User: The target is a DNA-binding MarR family transcriptional regulator from Eubacteriales, and the binder is a 75-residue minibinder. The sequences are:
Target: MEQNLQQQLNTLKRLYKESDDLYRGIASRFGLTDTAFWILYAISHTEGDCTQNDLCNNWFYPVQTINSSVSKLQKEGLVWLETIPGTRNRKRILLTEAGEQFTERIISKIDELEEEAFLMFTDEERETYISLYQRYNENIRRERDRVLGTLTGL
Starting binder: SARFERRLQRLARSVKRFLGRSRARVARIFEKARVEGLSPGEVQALLAKARGFFDRRMAAFGERLERIIERARQE

Backbone model:
Amino acid sequence: MEQNLQQQLNTLKRLYKESDDLYRGIASRFGLTDTAFWILYAISHTEGDCTQNDLCNNWFYPVQTINSSVSKLQKEGLVWLETIPGTRNRKRILLTEAGEQFTERIISKIDELEEEAFLMFTDEERETYISLYQRYNENIRRERDRVLGTLTGL
Amino acid sequence: SARFERRLQRLARSVKRFLGRSRARVARIFEKARVEGLSPGEVQALLAKARGFFDRRMAAFGERLERIIERARQE
Repeated sequence: MEQNLQQQLNTLKRLYKESDDLYRGIASRFGLTDTAFWILYAISHTEGDCTQNDLCNNWFYPVQTINSSVSKLQKEGLVWLETIPGTRNRKRILLTEAGEQFTERIISKIDELEEEAFLMFTDEERETYISLYQRYNENIRRERDRVLGTLTGL
Repeated sequence: SARFERRLQRLARSVKRFLGRSRARVARIFEKARVEGLSPGEVQALLAKARGFFDRRMAAFGERLERIIERARQE
């Protein structure tokens, strides 16, 4: 009961860490840090321009983490930055030709891996998995706000 | 087979995303031309470079399609 709940929570944390390790291992096979991998993933799955703000906001990365990873990708010749005309410092993150080739080769394999793995579930299992994950994140946000909501007032 | 169809669908999505980025690249060239007052020759050079890049990427997508077809024939 209470012991089982703590065992379940510990299991979930381990599964999250295992998933992170699996993806970090995949990124490492391509010479990428985890963050660099997800930046290229986000850019490749965008039909238009991707900004540094988009990455911070939509992928929940700290700005400094994005800046350092983009700088490294730029040094490797995979991306470059363009200041948006008429703005002070808003920048697009753009793939070079080498970046397009590199990203397409890697991301096509990741798309296949993830989609084939997800298809091993039934339709109902996939819907349930997504629903439970969304609800748990919402529950954590609500409990964070309730338990820690006065933290800035302290 | 089901895997073959999914590989084709993934390729089609990759092409669609690249086409979107290509359209954005052309839009950026004209945006730059307006803001910086580029000459017609400068715009033409940027468009030619964009075309060359586009052609090479489309050829690469064609090679990927050939590999998907070959894999399906052997599976």
Where on the target does the binder sit?

Model: Against a strongly acidic surface. One helical stretch of the target offers Glu97, Glu100, Gln101 and Glu104, and another offers Asp111, Glu112, Glu115 and Glu116. Nearby lie His45 to Asp49, plus a patch formed by Glu82, Pro85, Arg92 and Leu94. The binder's helix 1 carries many arginines that pair with these acids, while Phe53 and Phe61 on helix 2 lie against Glu97, Glu100 and Glu104. All structures and binding outcomes here are computed, with a model's interface judgment standing in for any laboratory measurement.

User: Take G20K/R28L on helix 1. Gly20 only grazes the target's Glu47, while Arg28 pairs with Asp49 and Glu82 but sits near the like-charged Arg92. Does the pair improve binding, or is it a liability?

Model: It's a predicted liability, so the starting binder remains the running best. Lys20 now rests on Glu47, but Leu28 touches only Glu82 and Arg92. The likely cost is the loss of Arg28's two salt bridges, though the pair doesn't separate the mutations.

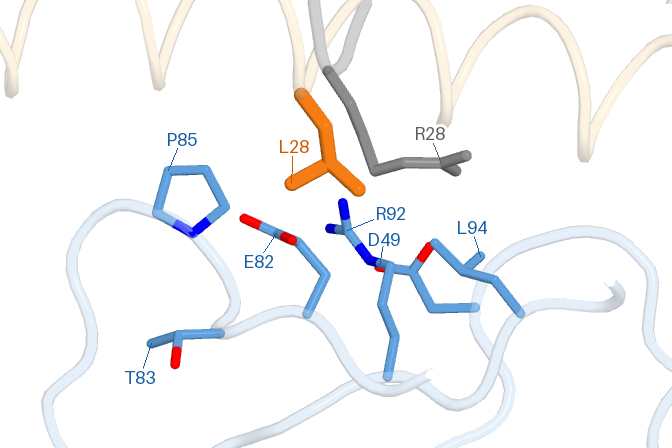
Close-up of R28L near the target's Asp49, Glu82, Arg92 and Leu94, with the old side chain in gray, the new one in orange and target residues in blue. These views use one predicted model apiece and draw its polar contacts as dashes; the text follows the consensus of the predictions, so the two can differ.

User: Next is R57L/F61S on helix 2. Arg57 lies along the target's Glu100 and Gln101, and Phe61 covers Glu104. Would this leave the binder binding any differently from the running best?

Model: Yes, more weakly, by prediction; the starting binder stays. Leu57 keeps Glu100 but loses Gln101, and Ser61 has little contact with Glu104. Serine is probably too small to replace the phenylalanine's coverage, but R57L may share the blame.

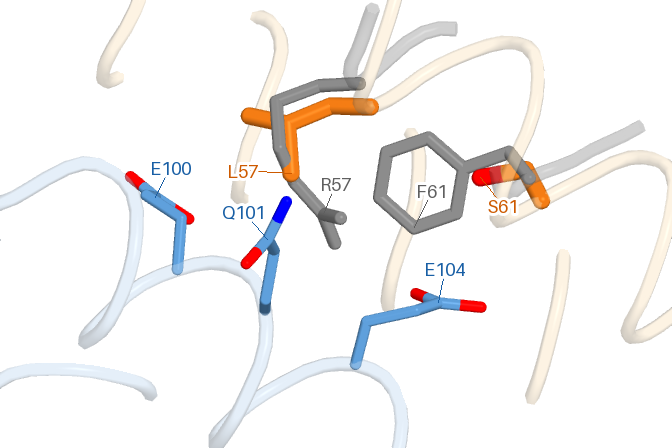
Close-up of R57L and F61S beside the target's Glu100, Gln101 and Glu104.

User: Does A24S/R28L/A60L strengthen or weaken the complex? Ala24 brushes Gly48 and Asp49, Arg28 has its salt bridges to Asp49 and Glu82, and Ala60 has no steady contact.

Model: The model expects it to weaken the complex, so nothing carries forward. Leu60 gains Gln101 and Leu28 meets Glu82, Pro85 and Arg92, while Ser24 adds only light contacts. Losing Arg28's charge is again a plausible cause, but three mutations changed together.

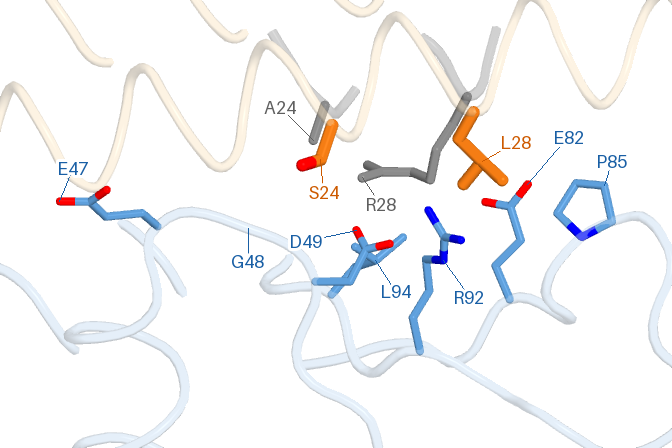
Close-up of R28L and A24S near the target's Gly48, Asp49, Glu82 and Arg92.

User: R28L by itself, then: keep or toss, binding-wise? Arg28 still has those two salt bridges and the awkward neighbor Arg92.

Model: Toss; predicted binding worsens, and the starting binder stands. Leu28 lies against Glu82 and Pro85 without replacing either salt bridge. With no other mutation present, the loss belongs to this swap, and the missing positive charge is the likeliest reason.

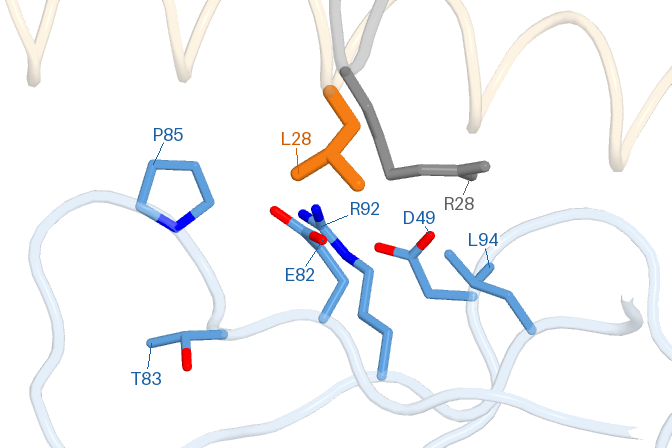
Close-up of R28L alone, with the target's Asp49, Glu82, Pro85 and Arg92.

User: Consider R21Y/F61M. Arg21's side chain hydrogen-bonds to the backbone of Ser44 and Thr46 and pairs with Glu100, and its own backbone bonds to that of Glu47. Phe61 covers Glu104. True or false: this candidate would cost the binder some of its binding to the target?

Model: True, some binding is lost in the prediction, and the starting binder remains the reference. Tyr21 keeps a bond to Ser44's backbone and touches Leu95 and Glu100, but cannot form Arg21's salt bridge. Met61 has no steady contact. Either change could contribute.

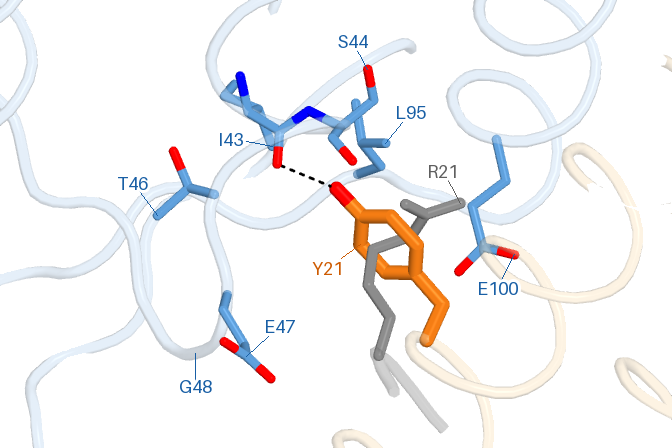
Close-up of R21Y around the target's Ser44, Thr46, Glu47, Leu95 and Glu100.

User: Does A24S/R28L/R57M improve binding, or is it a liability? Ala24 grazes Gly48 and Asp49, Arg28 pairs with Asp49 and Glu82, and Arg57 lies over Glu100 and Gln101.

Model: It improves predicted binding, and all three mutations enter the running best. Met57 keeps both of Arg57's neighbors, Leu28 touches Glu82 and Arg92, and Ser24 changes little. Since R28L alone was predicted to hurt, its companions probably matter; uncharged, flexible methionine may suit its spot, but no variant isolates it.

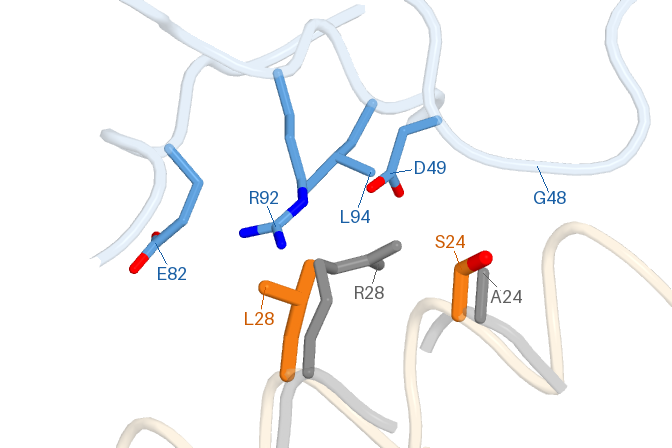
Close-up of R28L and A24S near the target's Asp49, Glu82, Arg92 and Leu94.

User: On that background, try F18E/R71Y. Phe18 rests on the target's Glu100, and Arg71 pairs with Glu112. Would it bind any differently from the running best?

Model: Yes, much more weakly, the model says; the running best is unchanged. Glu18 faces Glu100 with the same negative charge, and Tyr71 makes no steady contact. Repulsion at position 18 is a natural suspect, alongside the lost Arg71 salt bridge.

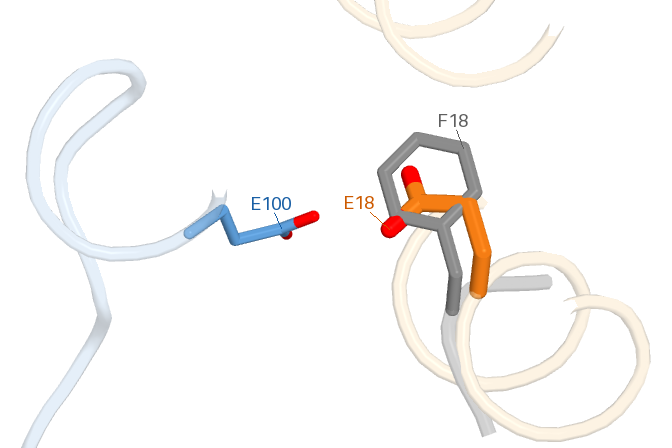
Close-up of F18E facing the target's Glu100.

User: Does A60L, now by itself, strengthen or weaken the complex? Ala60 only skims Glu104.

Model: It strengthens it, by prediction, and Leu60 joins the running best. The larger side chain now lies against Gln101, probably covering surface that alanine left open. The same mutation sat in a weaker candidate earlier, but there Arg57 was still present and R28L came along too.

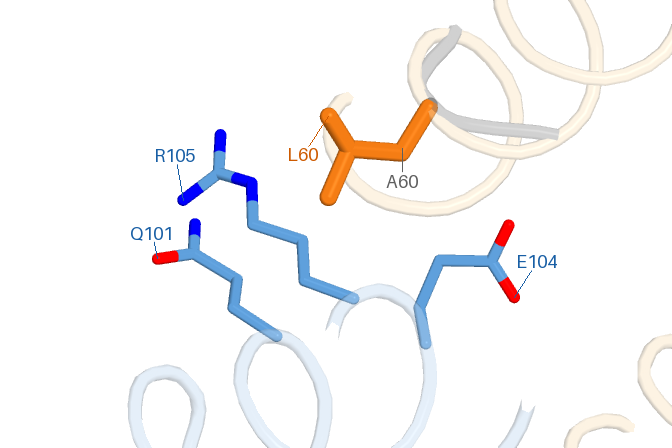
Close-up of A60L near the target's Gln101, Glu104 and Arg105.

User: R10H/E31R/M57L: keep or toss, binding-wise? Arg10 pairs with Glu115 and Glu116, Glu31 pairs with the target's Arg92 and touches Pro85, and Met57 spans Glu100 and Gln101.

Model: Toss; predicted binding worsens greatly, and the running best holds. His10 keeps contact with Asp111 and Glu112 but no salt bridge, Arg31 meets Arg92 with like charge, and Leu57 loses Gln101. The charge changes probably hurt, though their shares are unknown.

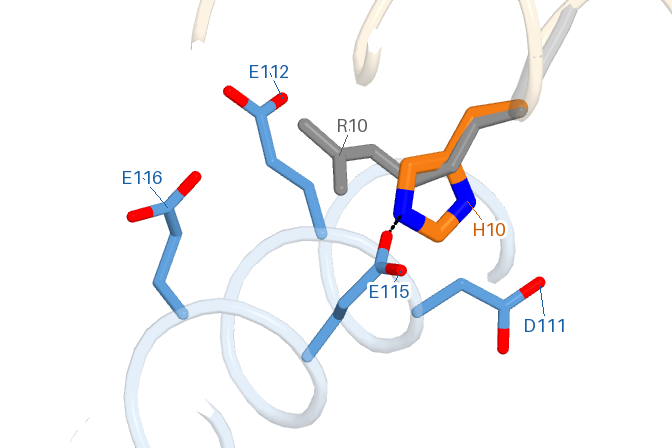
Close-up of R10H beside the target's Asp111, Glu112, Glu115 and Glu116.

User: True or false: F18L/R21L would cost the binder some of its binding? Phe18 rests on Glu100; Arg21 pairs with Glu100, bonds to the backbone around Ser44 to Glu47, and touches Leu95.

Model: True, and the predicted loss is large, so neither mutation is kept. The whole binder shifts in the model. Leu18 has no steady contact and Leu21 meets only Glu100. An uncharged leucine can't replace Arg21's salt bridge, which likely contributes, but the shift blurs the comparison.

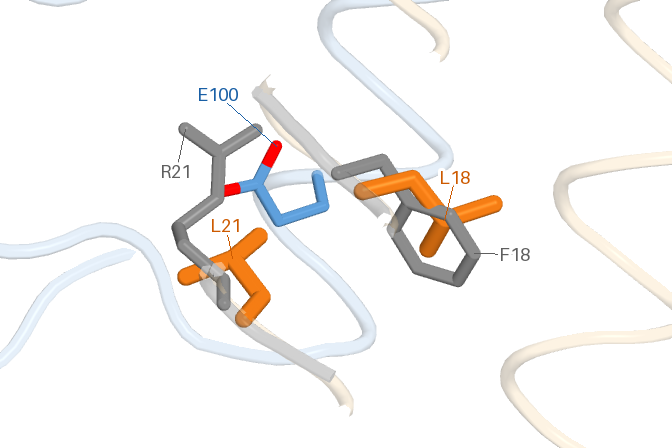
Close-up of R21L and F18L at the target's Glu100, with the old binder laid onto the new pose.

User: Does F18K/R21E/R56M improve binding, or is it a liability? Phe18 and Arg21 have the contacts just described, and Arg56 pairs with Glu97.

Model: A serious liability, by prediction; the running best stays. The model can't settle on a reliable arrangement, so the new contacts can't be read. Two arginines that pair with target acids are gone, one replaced by a negative charge, which plausibly undermines the fit.

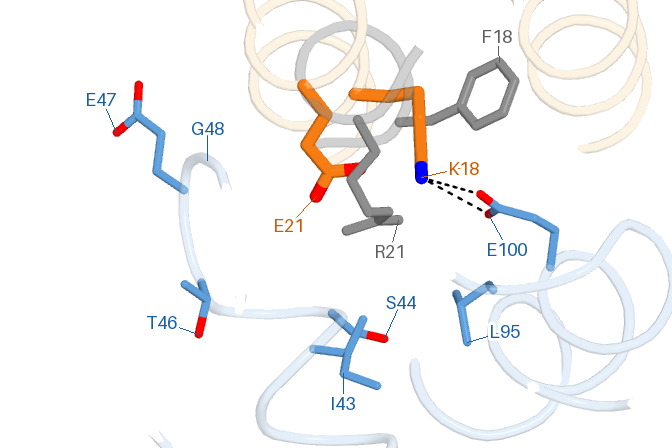
Close-up of R21E and F18K near the target's Ser44, Glu47, Leu95 and Glu100.

User: Would R13G/F18M/E31Q leave the binder binding any differently? Arg13 pairs with Glu115, Phe18 rests on Glu100, and Glu31 pairs with Arg92 while touching Pro85.

Model: Yes, far more weakly in the prediction, and the running best doesn't change. Gly13 has no steady contact, Met18 has only a slight one with Glu100, and Gln31 keeps Pro85 but not the salt bridge. Losing two charged pairs is a likely factor, not a proven one.

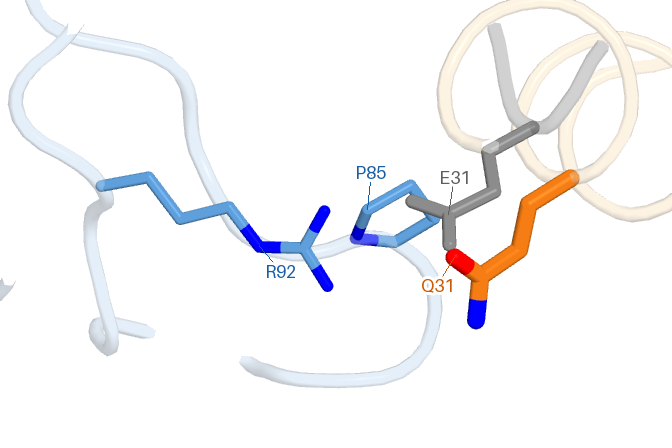
Close-up of E31Q beside the target's Pro85 and Arg92.

User: Does L28F/R64K/R71P strengthen or weaken the complex? Leu28 touches Glu82, Arg92 and Leu94; Arg64 pairs with Glu104 and hydrogen-bonds to Ser108; Arg71 now has only slight contact with Glu112.

Model: It weakens it greatly, the model predicts, so the running best stands. Phe28 still meets Glu82, Pro85 and Arg92, and Lys64 keeps both the salt bridge and the Ser108 bond. Pro71 makes no steady contact, and proline may disturb helix 2, but the contacts alone don't explain so large a drop.

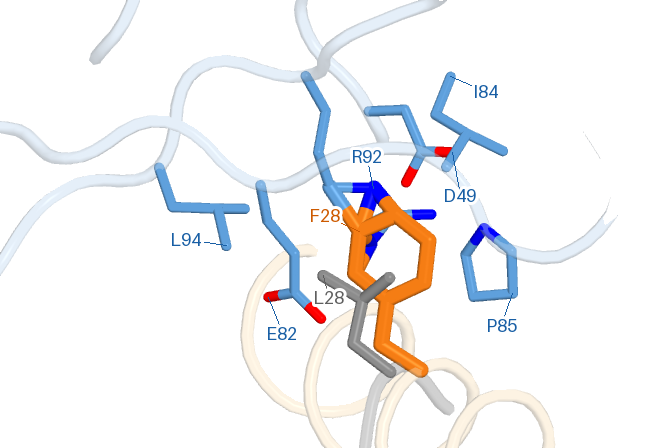
Close-up of L28F near the target's Glu82, Pro85, Arg92 and Leu94.

User: R51E: keep or toss, binding-wise? Arg51, on helix 2, has no steady contact with the target.

Model: Toss; predicted binding worsens greatly, even with this single mutation. The model no longer gives a dependable arrangement, and since Arg51 wasn't touching the target, the contacts offer no explanation. The running best keeps Arg51.

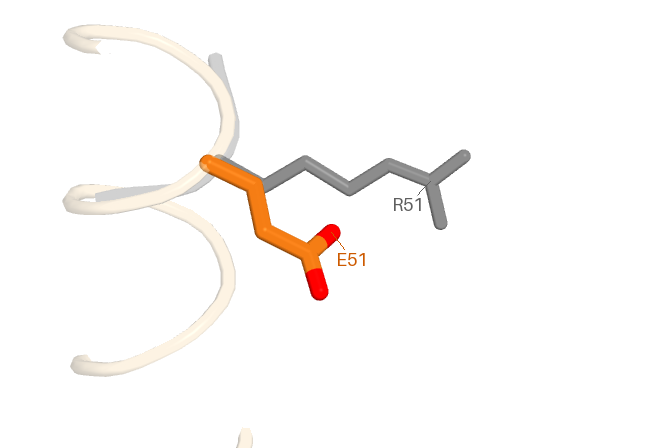
Close-up of R51E, laid onto the earlier design's pose, with no target residue close enough to be drawn.

User: True or false: L60P/F61H/R71K would cost the binder some of its binding? Leu60 lies against Gln101, Phe61 covers Glu104, and Arg71 barely reaches Glu112.

Model: True, with a large predicted loss; the running best is retained. Pro60 touches Glu104 instead of Gln101, His61 hydrogen-bonds to Glu104, and Lys71 has no steady contact. Proline within a helix is a reasonable suspect, but the group can't prove it.

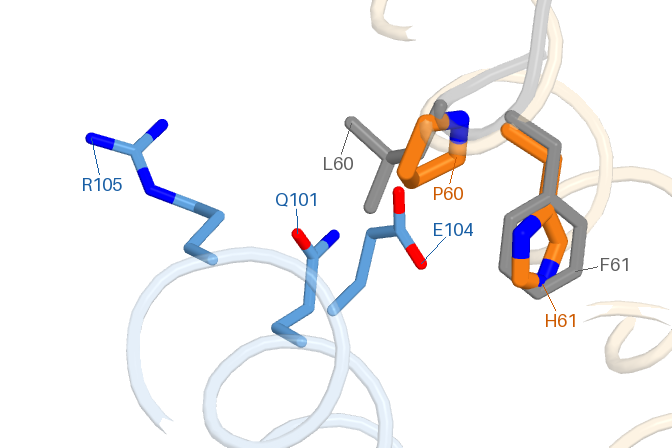
Close-up of L60P and F61H near the target's Gln101, Glu104 and Arg105.

User: Does R21L/L60M improve binding, or is it a liability? Arg21 has its Glu100 salt bridge and backbone bonds, and Leu60 lies against Gln101.

Model: It's a heavy predicted liability, and the running best stays put. Met60 reaches both Gln101 and Glu104, but Leu21 only skims Glu100. The lost charge at position 21 looks the likelier cause, since Met60 keeps its neighbor.

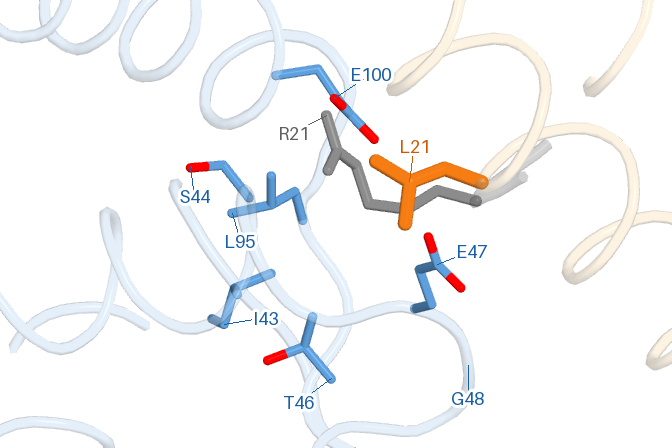
Close-up of R21L around the target's Ser44, Thr46, Glu47, Leu95 and Glu100.

User: Would G20K/K49E bind any differently from the running best? Gly20 skims Glu47 and Gly48, while Lys49 on helix 2 has no steady contact.

Model: Yes, more strongly, by prediction, and both mutations carry forward. Lys20 forms a salt bridge with Glu47, taking over from Lys16, which loses its own. Opposite charges suit each other here. Glu49 still touches nothing, so its share is unclear.

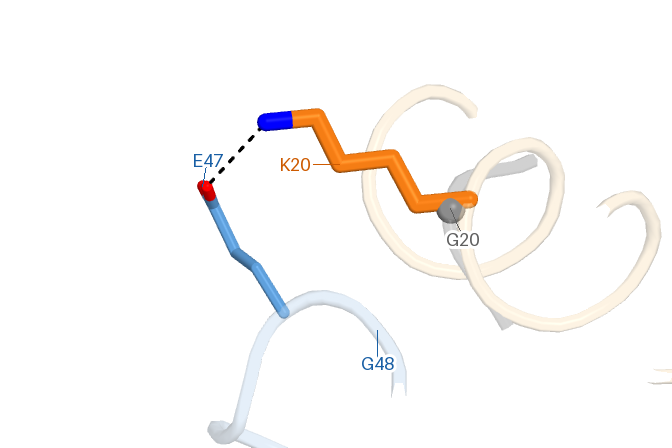
Close-up of G20K with the target's Glu47 and Gly48.

User: Does F53Y strengthen or weaken the complex? Phe53 rests on Thr96, Glu97 and Glu100.

Model: It weakens it, according to the model, so Phe53 stays. Tyr53 keeps Glu97 and Glu100 but loses Thr96, and Arg25's salt bridge with Glu100 disappears too. The added polar hydroxyl may suit this spot less well than a plain aromatic ring.

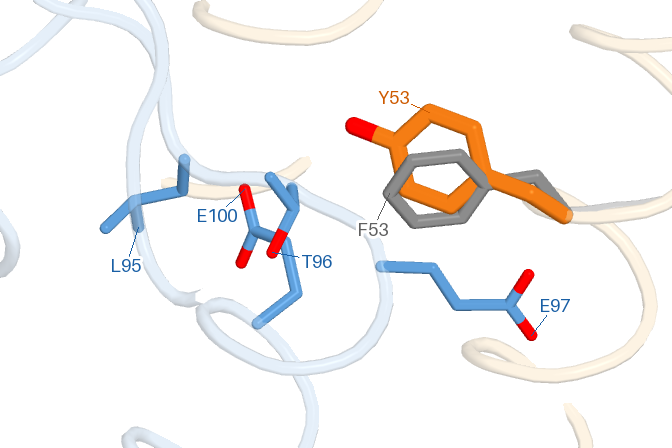
Close-up of F53Y near the target's Thr96, Glu97 and Glu100.

User: Which design comes out on top overall?

Model: The one carrying G20K/A24S/R28L/K49E/R57M/A60L, predicted to bind far better than the starting binder. Whether it binds in reality is unknown.
Final binder: SARFERRLQRLARSVKRFLKRSRSRVALIFEKARVEGLSPGEVQALLAEARGFFDRMMALFGERLERIIERARQE

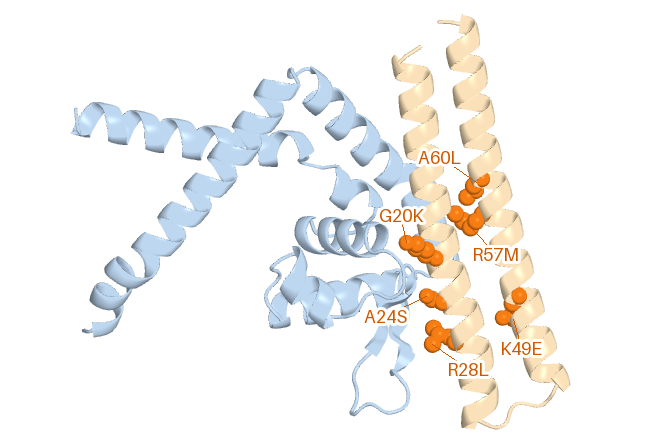
The whole final complex, with the target in pale blue, the binder in pale orange and the side chains that differ from the start as orange spheres.

User: So what does this target want from a binder?

Model: The predictions favor positive charge facing its acids. In the final model, Arg3, Arg6, Arg7, Arg10 and Arg13 pair with Glu112, Glu115 and Glu116; Lys20 pairs with Glu47; Arg21 and Arg25 with Glu100; Arg56 with Glu97; and Arg64 with Glu104. Every replacement tried at Arg21 lost ground, though always alongside another mutation.

Between those charges, they favor aromatic rings at 18, 53 and 61. F53Y alone was worse; the replacements at 18 and 61 also lost, but only in company. Leucine at 60 helped by itself once Met57 was in place. Methionine at 57 and leucine at 28 appear in the best design, yet R28L alone hurt the starting binder, so that choice depends on its surroundings.

The predictions advise against putting negative charge near Glu100, and suggest caution about proline in helix 2 and about disturbing Glu31 near Arg92. They also favor leaving Arg51 alone, even though no contact explains why.